A surface that mixes exposed hydrophobic side chains with lysines and arginines poses a chemical problem: a binder must cover the nonpolar groups without leaving nearby charges stripped of water and unpaired. The target, a HicA-family addiction module toxin from Bacillota, presents such a surface across a helix and a neighboring strand. The binder is an antibody Fv.

Target sequence: MASWKDFRKFLLNDGWIFVRHGSRDDIYEKELPNGEILRTRVSKSSGEIGKGLFSQILKKDLGGITKEEFNKTLKKKKK

Starting Fv: VH: EVQLLESGGGLVQPGGSLRLSCAASGFTFDLYLMNWVRQAPGKGLEWVSSIIVINGITYYADSVKGRFTISRDNSKNTLYLQMNSLRAEDTAVYYCAGYDLLNMIYVWGQGTTVTVSS VL: DIQMTQSPSSLSASVGDRVTITCRSSQRIFESLNWYQQKPGKAPKLLIFVASNLESGVPSRFRGSGSETDFTLTISGLQPEDSATYYCQQAYRNLWTFGGGTKVEIK

Structure prediction before any mutation:
Amino acid sequence: MASWKDFRKFLLNDGWIFVRHGSRDDIYEKELPNGEILRTRVSKSSGEIGKGLFSQILKKDLGGITKEEFNKTLKKKKK
Amino acid sequence: EVQLLESGGGLVQPGGSLRLSCAASGFTFDLYLMNWVRQAPGKGLEWVSSIIVINGITYYADSVKGRFTISRDNSKNTLYLQMNSLRAEDTAVYYCAGYDLLNMIYVWGQGTTVTVSS
Amino acid sequence: DIQMTQSPSSLSASVGDRVTITCRSSQRIFESLNWYQQKPGKAPKLLIFVASNLESGVPSRFRGSGSETDFTLTISGLQPEDSATYYCQQAYRNLWTFGGGTKVEIK
Repeated sequence: MASWKDFRKFLLNDGWIFVRHGSRDDIYEKELPNGEILRTRVSKSSGEIGKGLFSQILKKDLGGITKEEFNKTLKKKKK
Repeated sequence: EVQLLESGGGLVQPGGSLRLSCAASGFTFDLYLMNWVRQAPGKGLEWVSSIIVINGITYYADSVKGRFTISRDNSKNTLYLQMNSLRAEDTAVYYCAGYDLLNMIYVWGQGTTVTVSS
Repeated sequence: DIQMTQSPSSLSASVGDRVTITCRSSQRIFESLNWYQQKPGKAPKLLIFVASNLESGVPSRFRGSGSETDFTLTISGLQPEDSATYYCQQAYRNLWTFGGGTKVEIK
């Protein structure tokens, strides 16, 4: 069970940058070493991400990482 | 309410160095981005440098690259600007500004004055 | 770097007037533009964020519009306390660039 707040924290811990505000979402990007740009959207709401949608985000936007990998990255401490 | 307080300004000779500090106090926002913005006497606002708080990615204006270094001490909630090889054109009021991305809140300090003069 | 061209550099108007300040970016920035008011000796005060959203506590006579590269701040019914310098500021991809400023004076 991940919230949109948790997803935002995951992105920042995983080296994504905020790009801009959209109408309902915030836009994030990550440049990979090969120059490819990953892109995802984070809802501005404070609620939980639906289970189906979260699975799609992991698969489509985050390169197929597991829920376990997501949770590990989420728990990183600030330096 | 977050408050930002700059310090460390003063008079310095060309070629000298100075370190500015910006202390954040009050309740904690999820500050995403911290910035230095300067304003020369009678002139407009000029962005100087930024740091993304959580991952430490930094950005610099071309006019200060190689001379200025932005950094943060998270244990002290303090932002720094190390200014080396100072020039007369660096004379300005230096503002600290923060952006809380989640709440879309901008916070500005009161500024600290740097004068670079013989 | 993204450059912001702000005009006019100054204007003089009467209480009650409608005034318009424009900014143009050198590159597409979508809606990633803010407007600030600054009075002498003070830090800038945010008026408008994300092109058109009014900051809490800012009078409704201030309105922001535009997107992509062309943006406008409109003050409808200018008041004496609106005498200040106004700046646009782009915030696309964590880089900030300010316009050159517009000094608004009351006749």

All structures are computer models, and all binding effects are predicted from them rather than measured. Heavy- and light-chain residues carry the prefixes H: and L: and are numbered sequentially along each chain; unprefixed residues belong to the target. Each mutant is made from, and compared with, the template, meaning the best design so far.

The effect of H:Y99->F is a predicted reduction in target engagement. This CDR-H3 tyrosine hydrogen-bonds to H21, whereas phenylalanine, lacking the hydroxyl, rests against F18. H:L101 and H:M104 gain nonpolar contacts, but these apparently do not repay the lost polar one.

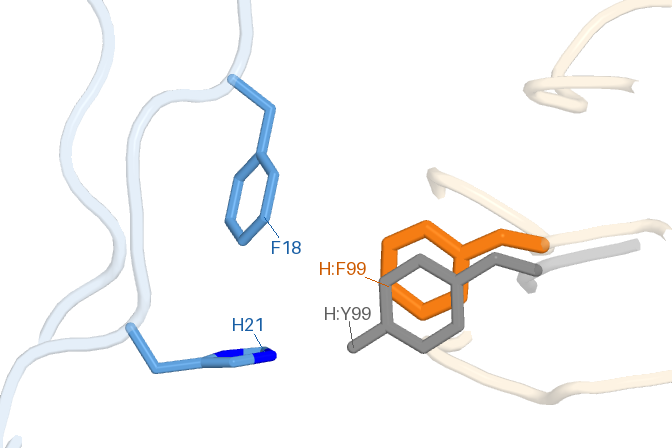
H:Y99->F near F18 and H21, with the old side chain gray, the new one orange and target residues blue, as in all close-ups. In every panel, a dashed line is a polar contact in that particular model; some don't hold up in repeat predictions, and the text doesn't count them.

H:L101->Q, also in CDR-H3, is predicted to impair binding. Leucine lies against F18; glutamine instead touches L12 and makes a backbone hydrogen bond to R8. The pose shifts, and H:Y99 loses its bond to H21. A polar amide is probably a poor cover for this hydrophobic patch.

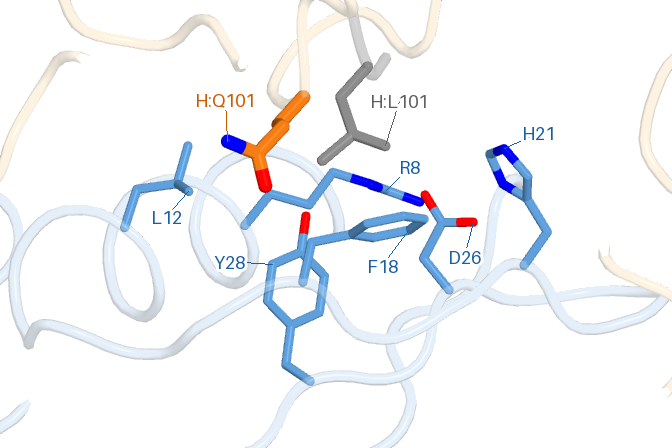
H:L101->Q with R8, L12, F18 and H21.

With L:R93->F, the modelled binder falls far below the template. This CDR-L3 arginine pairs backbone to backbone with V19, leans on its side chain and forms a salt bridge with E29. Phenylalanine cannot form the bridge, but the mutant has no reliable pose, so the cause remains uncertain.

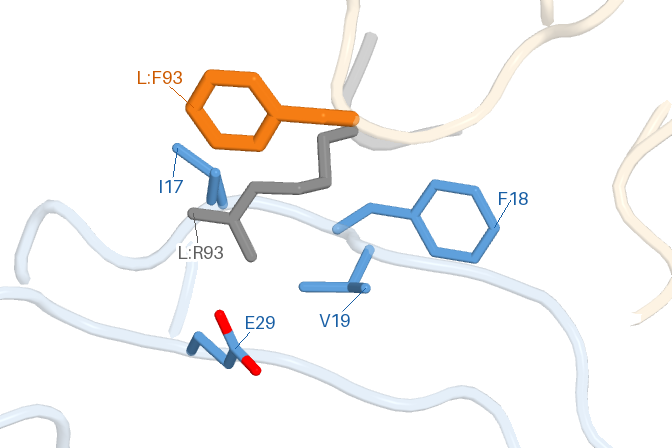
L:R93->F overlaid on the template's pose, with I17, F18, V19 and E29.

Under H:L101->W, predicted engagement drops sharply. Like glutamine, tryptophan trades the F18 contact for L12 and a backbone hydrogen bond to R8. Hydrophobicity alone is evidently insufficient, and the indole may be too bulky to seat well.

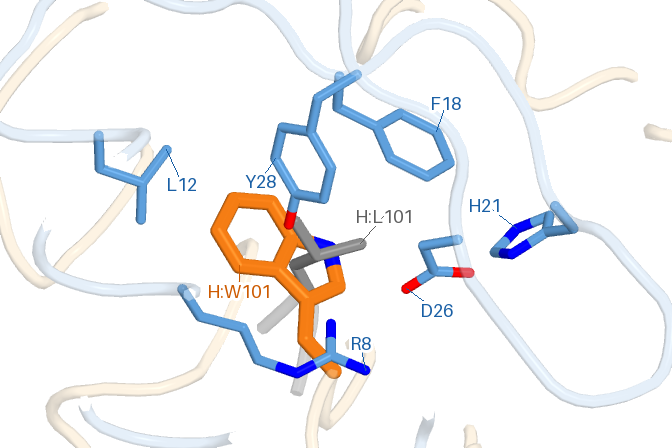
H:L101->W with R8, L12, F18 and Y28.

H:L31->Y + H:L101->F improves predicted binding and becomes the template. In CDR-H1, a leucine with no consistent contact gives way to a tyrosine that lies along K9, L12 and N13 and hydrogen-bonds to N13. H:F101 keeps F18 while adding L12 and the backbone bond to R8. The pose shifts: H:L102 reaches K9, and H:Y99 now rests against H21 and hydrogen-bonds to D26 instead. Better coverage of the helix is a plausible explanation, though neither substitution can be credited alone.

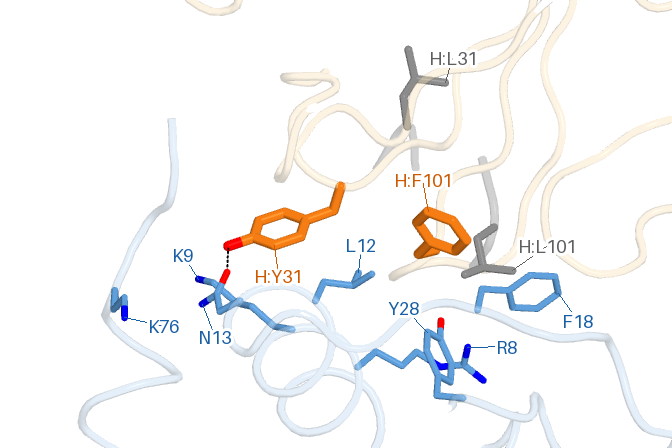
H:L31->Y + H:L101->F with R8, K9, L12, N13 and F18.

The H:Y99->R + L:R93->K mutant is predicted to underperform the template severely, and it settles into no dependable pose. It removes the ring beside H21 and shortens the cation that pairs with E29. Adding positive charge against a basic surface may be costly, but this mutant cannot separate the two effects.

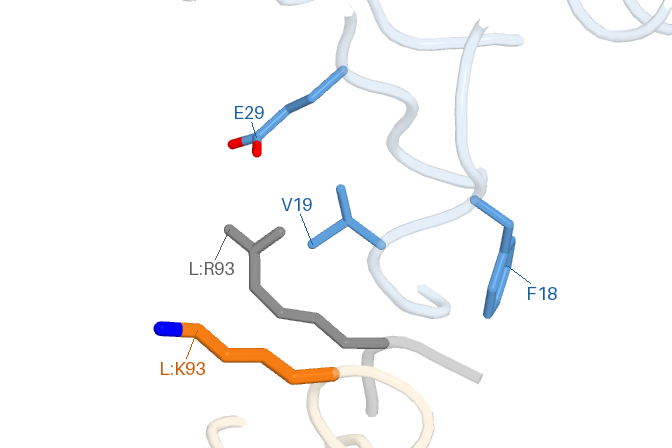
L:R93->K overlaid on the template's pose, with F18, V19 and E29.

For L:R93->W, computed engagement is comparable to the template, which is retained. Tryptophan preserves the backbone pairing with V19 and spreads over I17, V19 and E29. The salt bridge disappears, but so does an unfavorable approach to R39. Why this ring is tolerated when phenylalanine was not is unclear, although the templates differ.

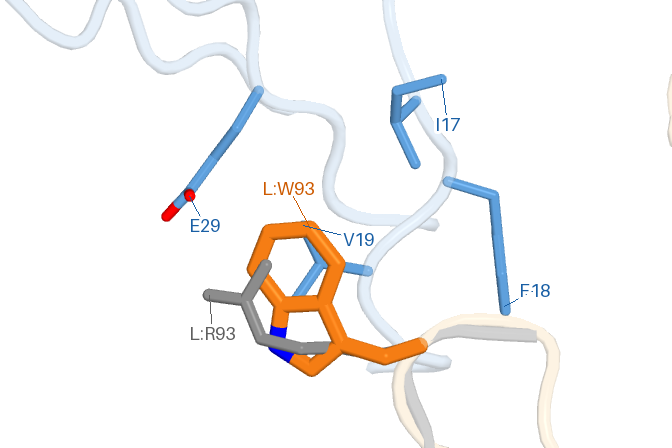
L:R93->W with I17, F18, V19 and E29.

L:Y92->F does not appreciably move predicted binding. The CDR-L3 ring stays against R20 but loses V19, and L:N94 loses contact with F18. The hydroxyl appears to contribute little.

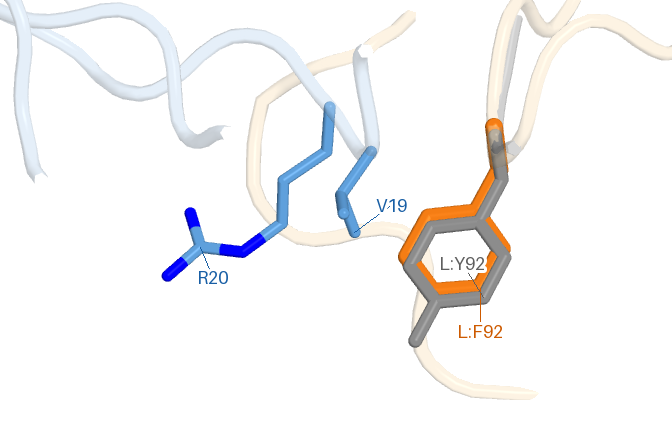
L:Y92->F with V19 and R20.

Carrying L:R93->K alone, the binder is expected to perform like the template. Lysine keeps the backbone bond and side-chain contact with V19 without bridging to E29, so the bridge seems dispensable here. This also points to H:Y99->R, alone or in combination, as the source of the earlier double mutant's loss.

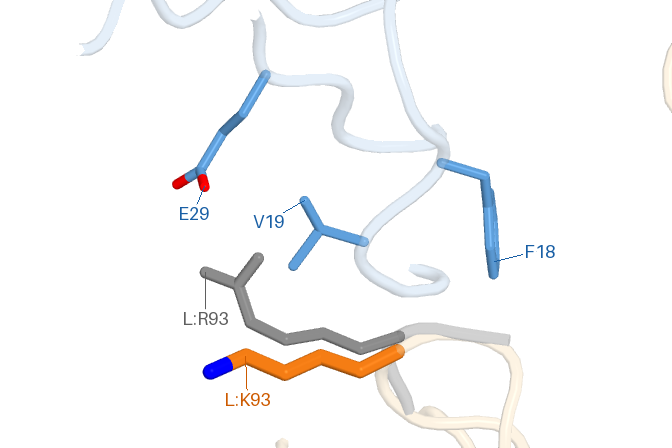
L:R93->K with F18, V19 and E29.

The effect of H:L102->D + L:R93->I is a large predicted loss of engagement, with no trustworthy pose. In the template, H:L102 of CDR-H3 lies against K5, R8 and K9. Aspartate matches their charge but would offer little nonpolar surface to their long aliphatic stems, while branched isoleucine might disturb the pairing with V19. Either could be responsible.

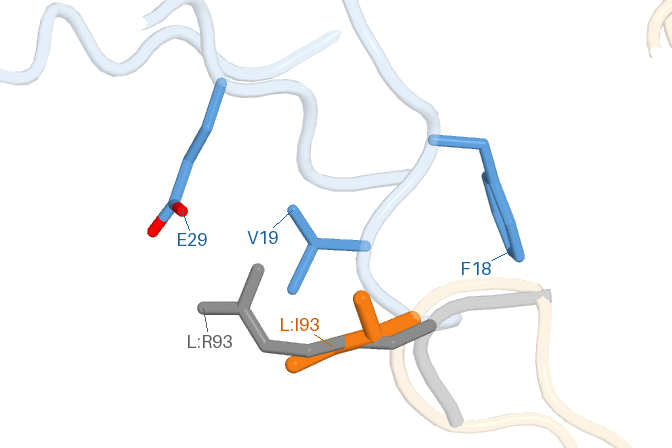
L:R93->I with F18, V19 and E29.

L:S32->N + L:R93->Q leaves predicted binding about where it was. The CDR-L1 asparagine retains serine's contact with R20 and its hydrogen bond to the H21 backbone, and also presses against H21. Glutamine holds V19 without the salt bridge. Hydrogen bonds from H:Y99 to D26 and H:Y106 to H21 are lost, so gains and losses may cancel.

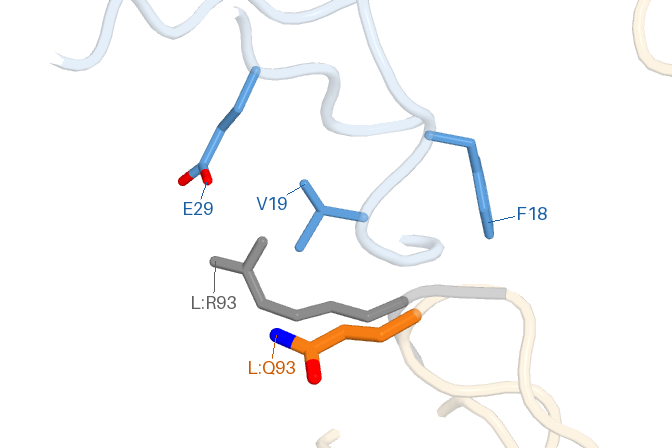
L:R93->Q with F18, V19 and E29.

With L:A91->D, the modelled binder outperforms the template and replaces it. The CDR-L3 alanine only grazes the strand from F18 to H21, whereas aspartate hydrogen-bonds to H21. A carboxylate is a natural partner for histidine and suits the basic surroundings, which probably explains the gain. H:Y99 gives up its bond to D26, and L:R93 no longer sits close to R39.

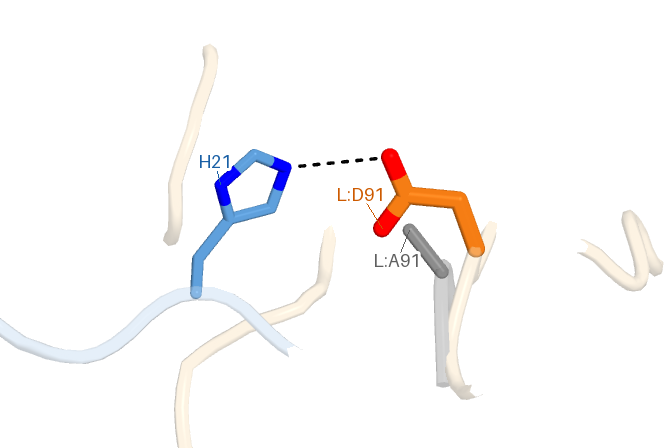
L:A91->D with H21.

Under H:I54->V, predicted engagement is essentially unchanged. The shorter CDR-H2 side chain keeps L12 and loses K78, suggesting that the latter contact matters little. Elsewhere, H:F101 gains a backbone bond to R8 while L:N94 loses its bond to the F18 backbone.

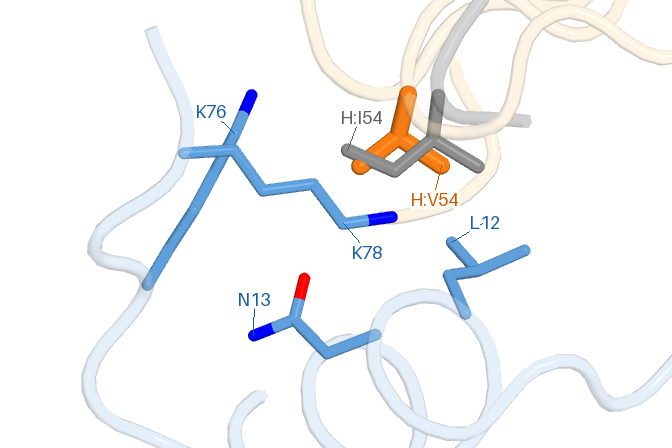
H:I54->V with L12, N13, K76 and K78.

L:E31->D has no clear effect on predicted binding. The CDR-L1 glutamate merely brushes R20 through S23, and aspartate brushes H21 and S23. The charge is conserved, and there is no firm contact for the shortening to break.

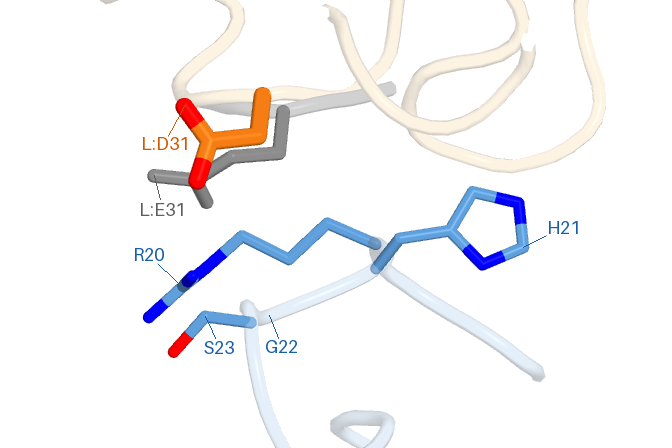
L:E31->D with R20, H21, G22 and S23.

The H:Y31->W + H:F101->W mutant is predicted to bind far more weakly than the template. H:W31 still covers K9, L12 and N13 but lacks the hydrogen bond to N13. H:W101 retains L12 and F18 and makes a backbone bond to R8. The lost bond and the added bulk may both contribute.

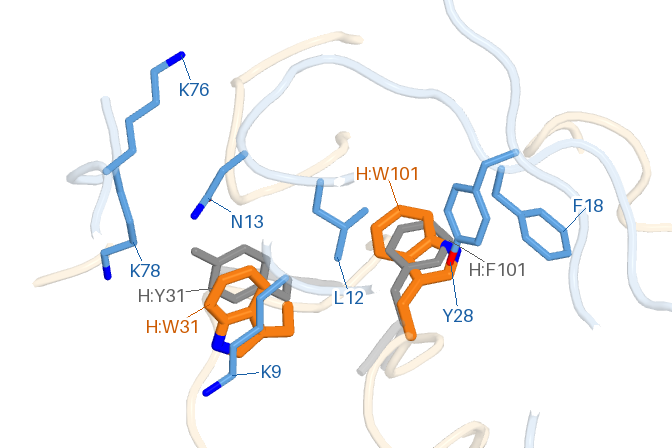
H:Y31->W + H:F101->W with K9, L12, N13 and F18.

For H:D30->E + H:F101->W, computed engagement is again greatly reduced. The longer CDR-H1 acid reaches K78, where aspartate had no stable partner, and H:W101 still touches L12 and F18. These contacts do not explain the loss. However, every mutant with tryptophan at H:101 fares very poorly, which suggests a size limit.

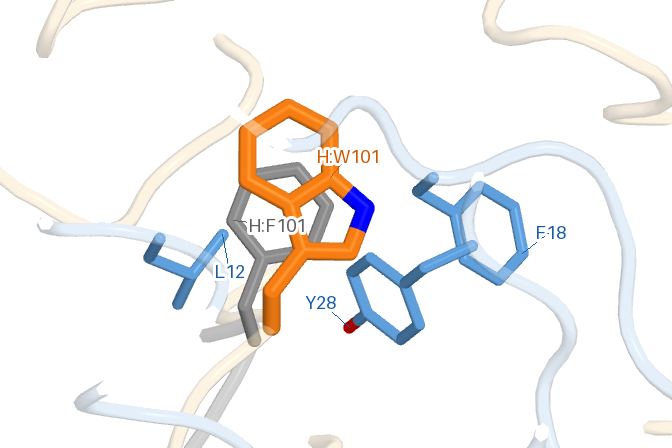
H:F101->W with L12, F18 and Y28.

L:Y92->V strengthens predicted binding and is carried forward. Tyrosine lies against R20, while valine only skims V19 and R20, and L:N94 loses its bond to the F18 backbone. The gain appears to arise in CDR-L1, where L:E31 now pairs backbone to backbone with H21 and contacts G22 and S23. Removing the ring, which phenylalanine had preserved, may let that loop approach.

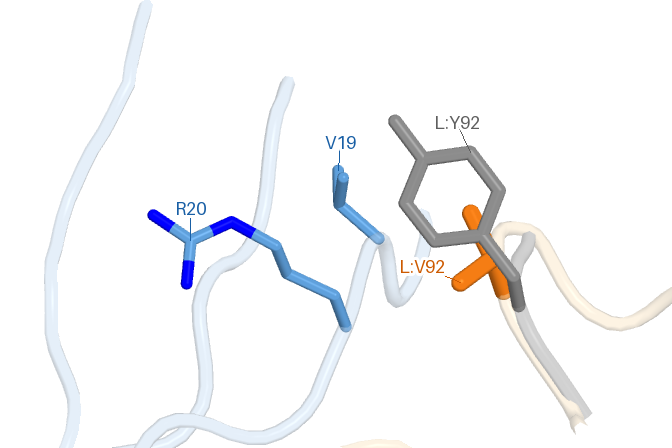
L:Y92->V with V19 and R20.

With H:M104->Q, the binder is expected to match the template, and the substitution is not kept. The CDR-H3 methionine rests against R8 and K44. Glutamine stays against R8 and hydrogen-bonds to it and to the K44 backbone. The new bonds may only offset the cost of desolvating an amide.

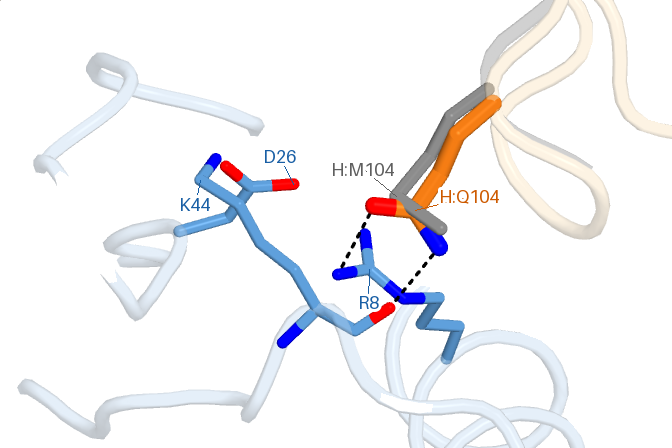
H:M104->Q with R8, D26 and K44.

The best design overall combines H:L31->Y + H:L101->F + L:A91->D + L:Y92->V. It is predicted to bind far better than the starting Fv, and its interface is modelled with confidence.

Final Fv: VH: EVQLLESGGGLVQPGGSLRLSCAASGFTFDYYLMNWVRQAPGKGLEWVSSIIVINGITYYADSVKGRFTISRDNSKNTLYLQMNSLRAEDTAVYYCAGYDFLNMIYVWGQGTTVTVSS VL: DIQMTQSPSSLSASVGDRVTITCRSSQRIFESLNWYQQKPGKAPKLLIFVASNLESGVPSRFRGSGSETDFTLTISGLQPEDSATYYCQQDVRNLWTFGGGTKVEIK

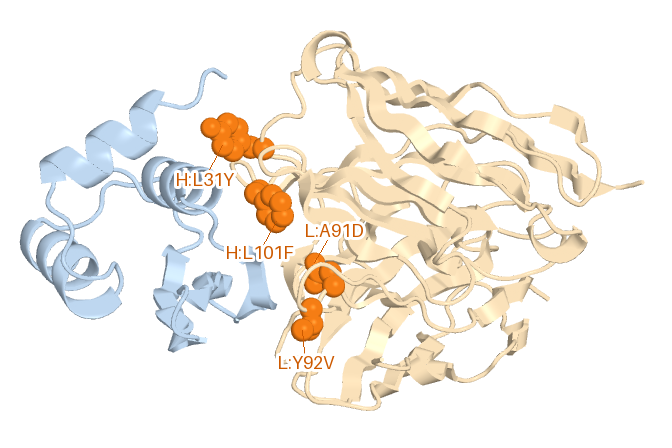
The final complex, with the target pale blue, the binder pale orange and side chains that differ from the start as orange spheres.

On the target's helix, the predictions favor aromatic cover of limited size: phenylalanine at H:101 spanning L12 and F18, together with tyrosine at H:31 lying along K9 and L12 and hydrogen-bonding to N13. Leucine at H:102 covers K5, R8 and K9. At the margins, H:54 accepts isoleucine or valine, and H:104 methionine or glutamine.

Along the strand, they favor tyrosine at H:99 beside H21, aspartate at L:91 bonding to it, and a small side chain such as valine at L:92, which accompanies backbone pairing between L:E31 and H21. At L:93, the tolerated arginine, lysine, glutamine and tryptophan all keep the backbone bond to V19, while the salt bridge to E29 appears optional.

The predictions disfavor tryptophan or glutamine at H:101 and, at least in the starting design, phenylalanine at H:99 or L:93. Arginine at H:99 is a likely liability. Aspartate at H:102, isoleucine at L:93, tryptophan at H:31 and glutamate at H:30 occur only in poorly performing double mutants, so they warrant caution without being individually ruled out.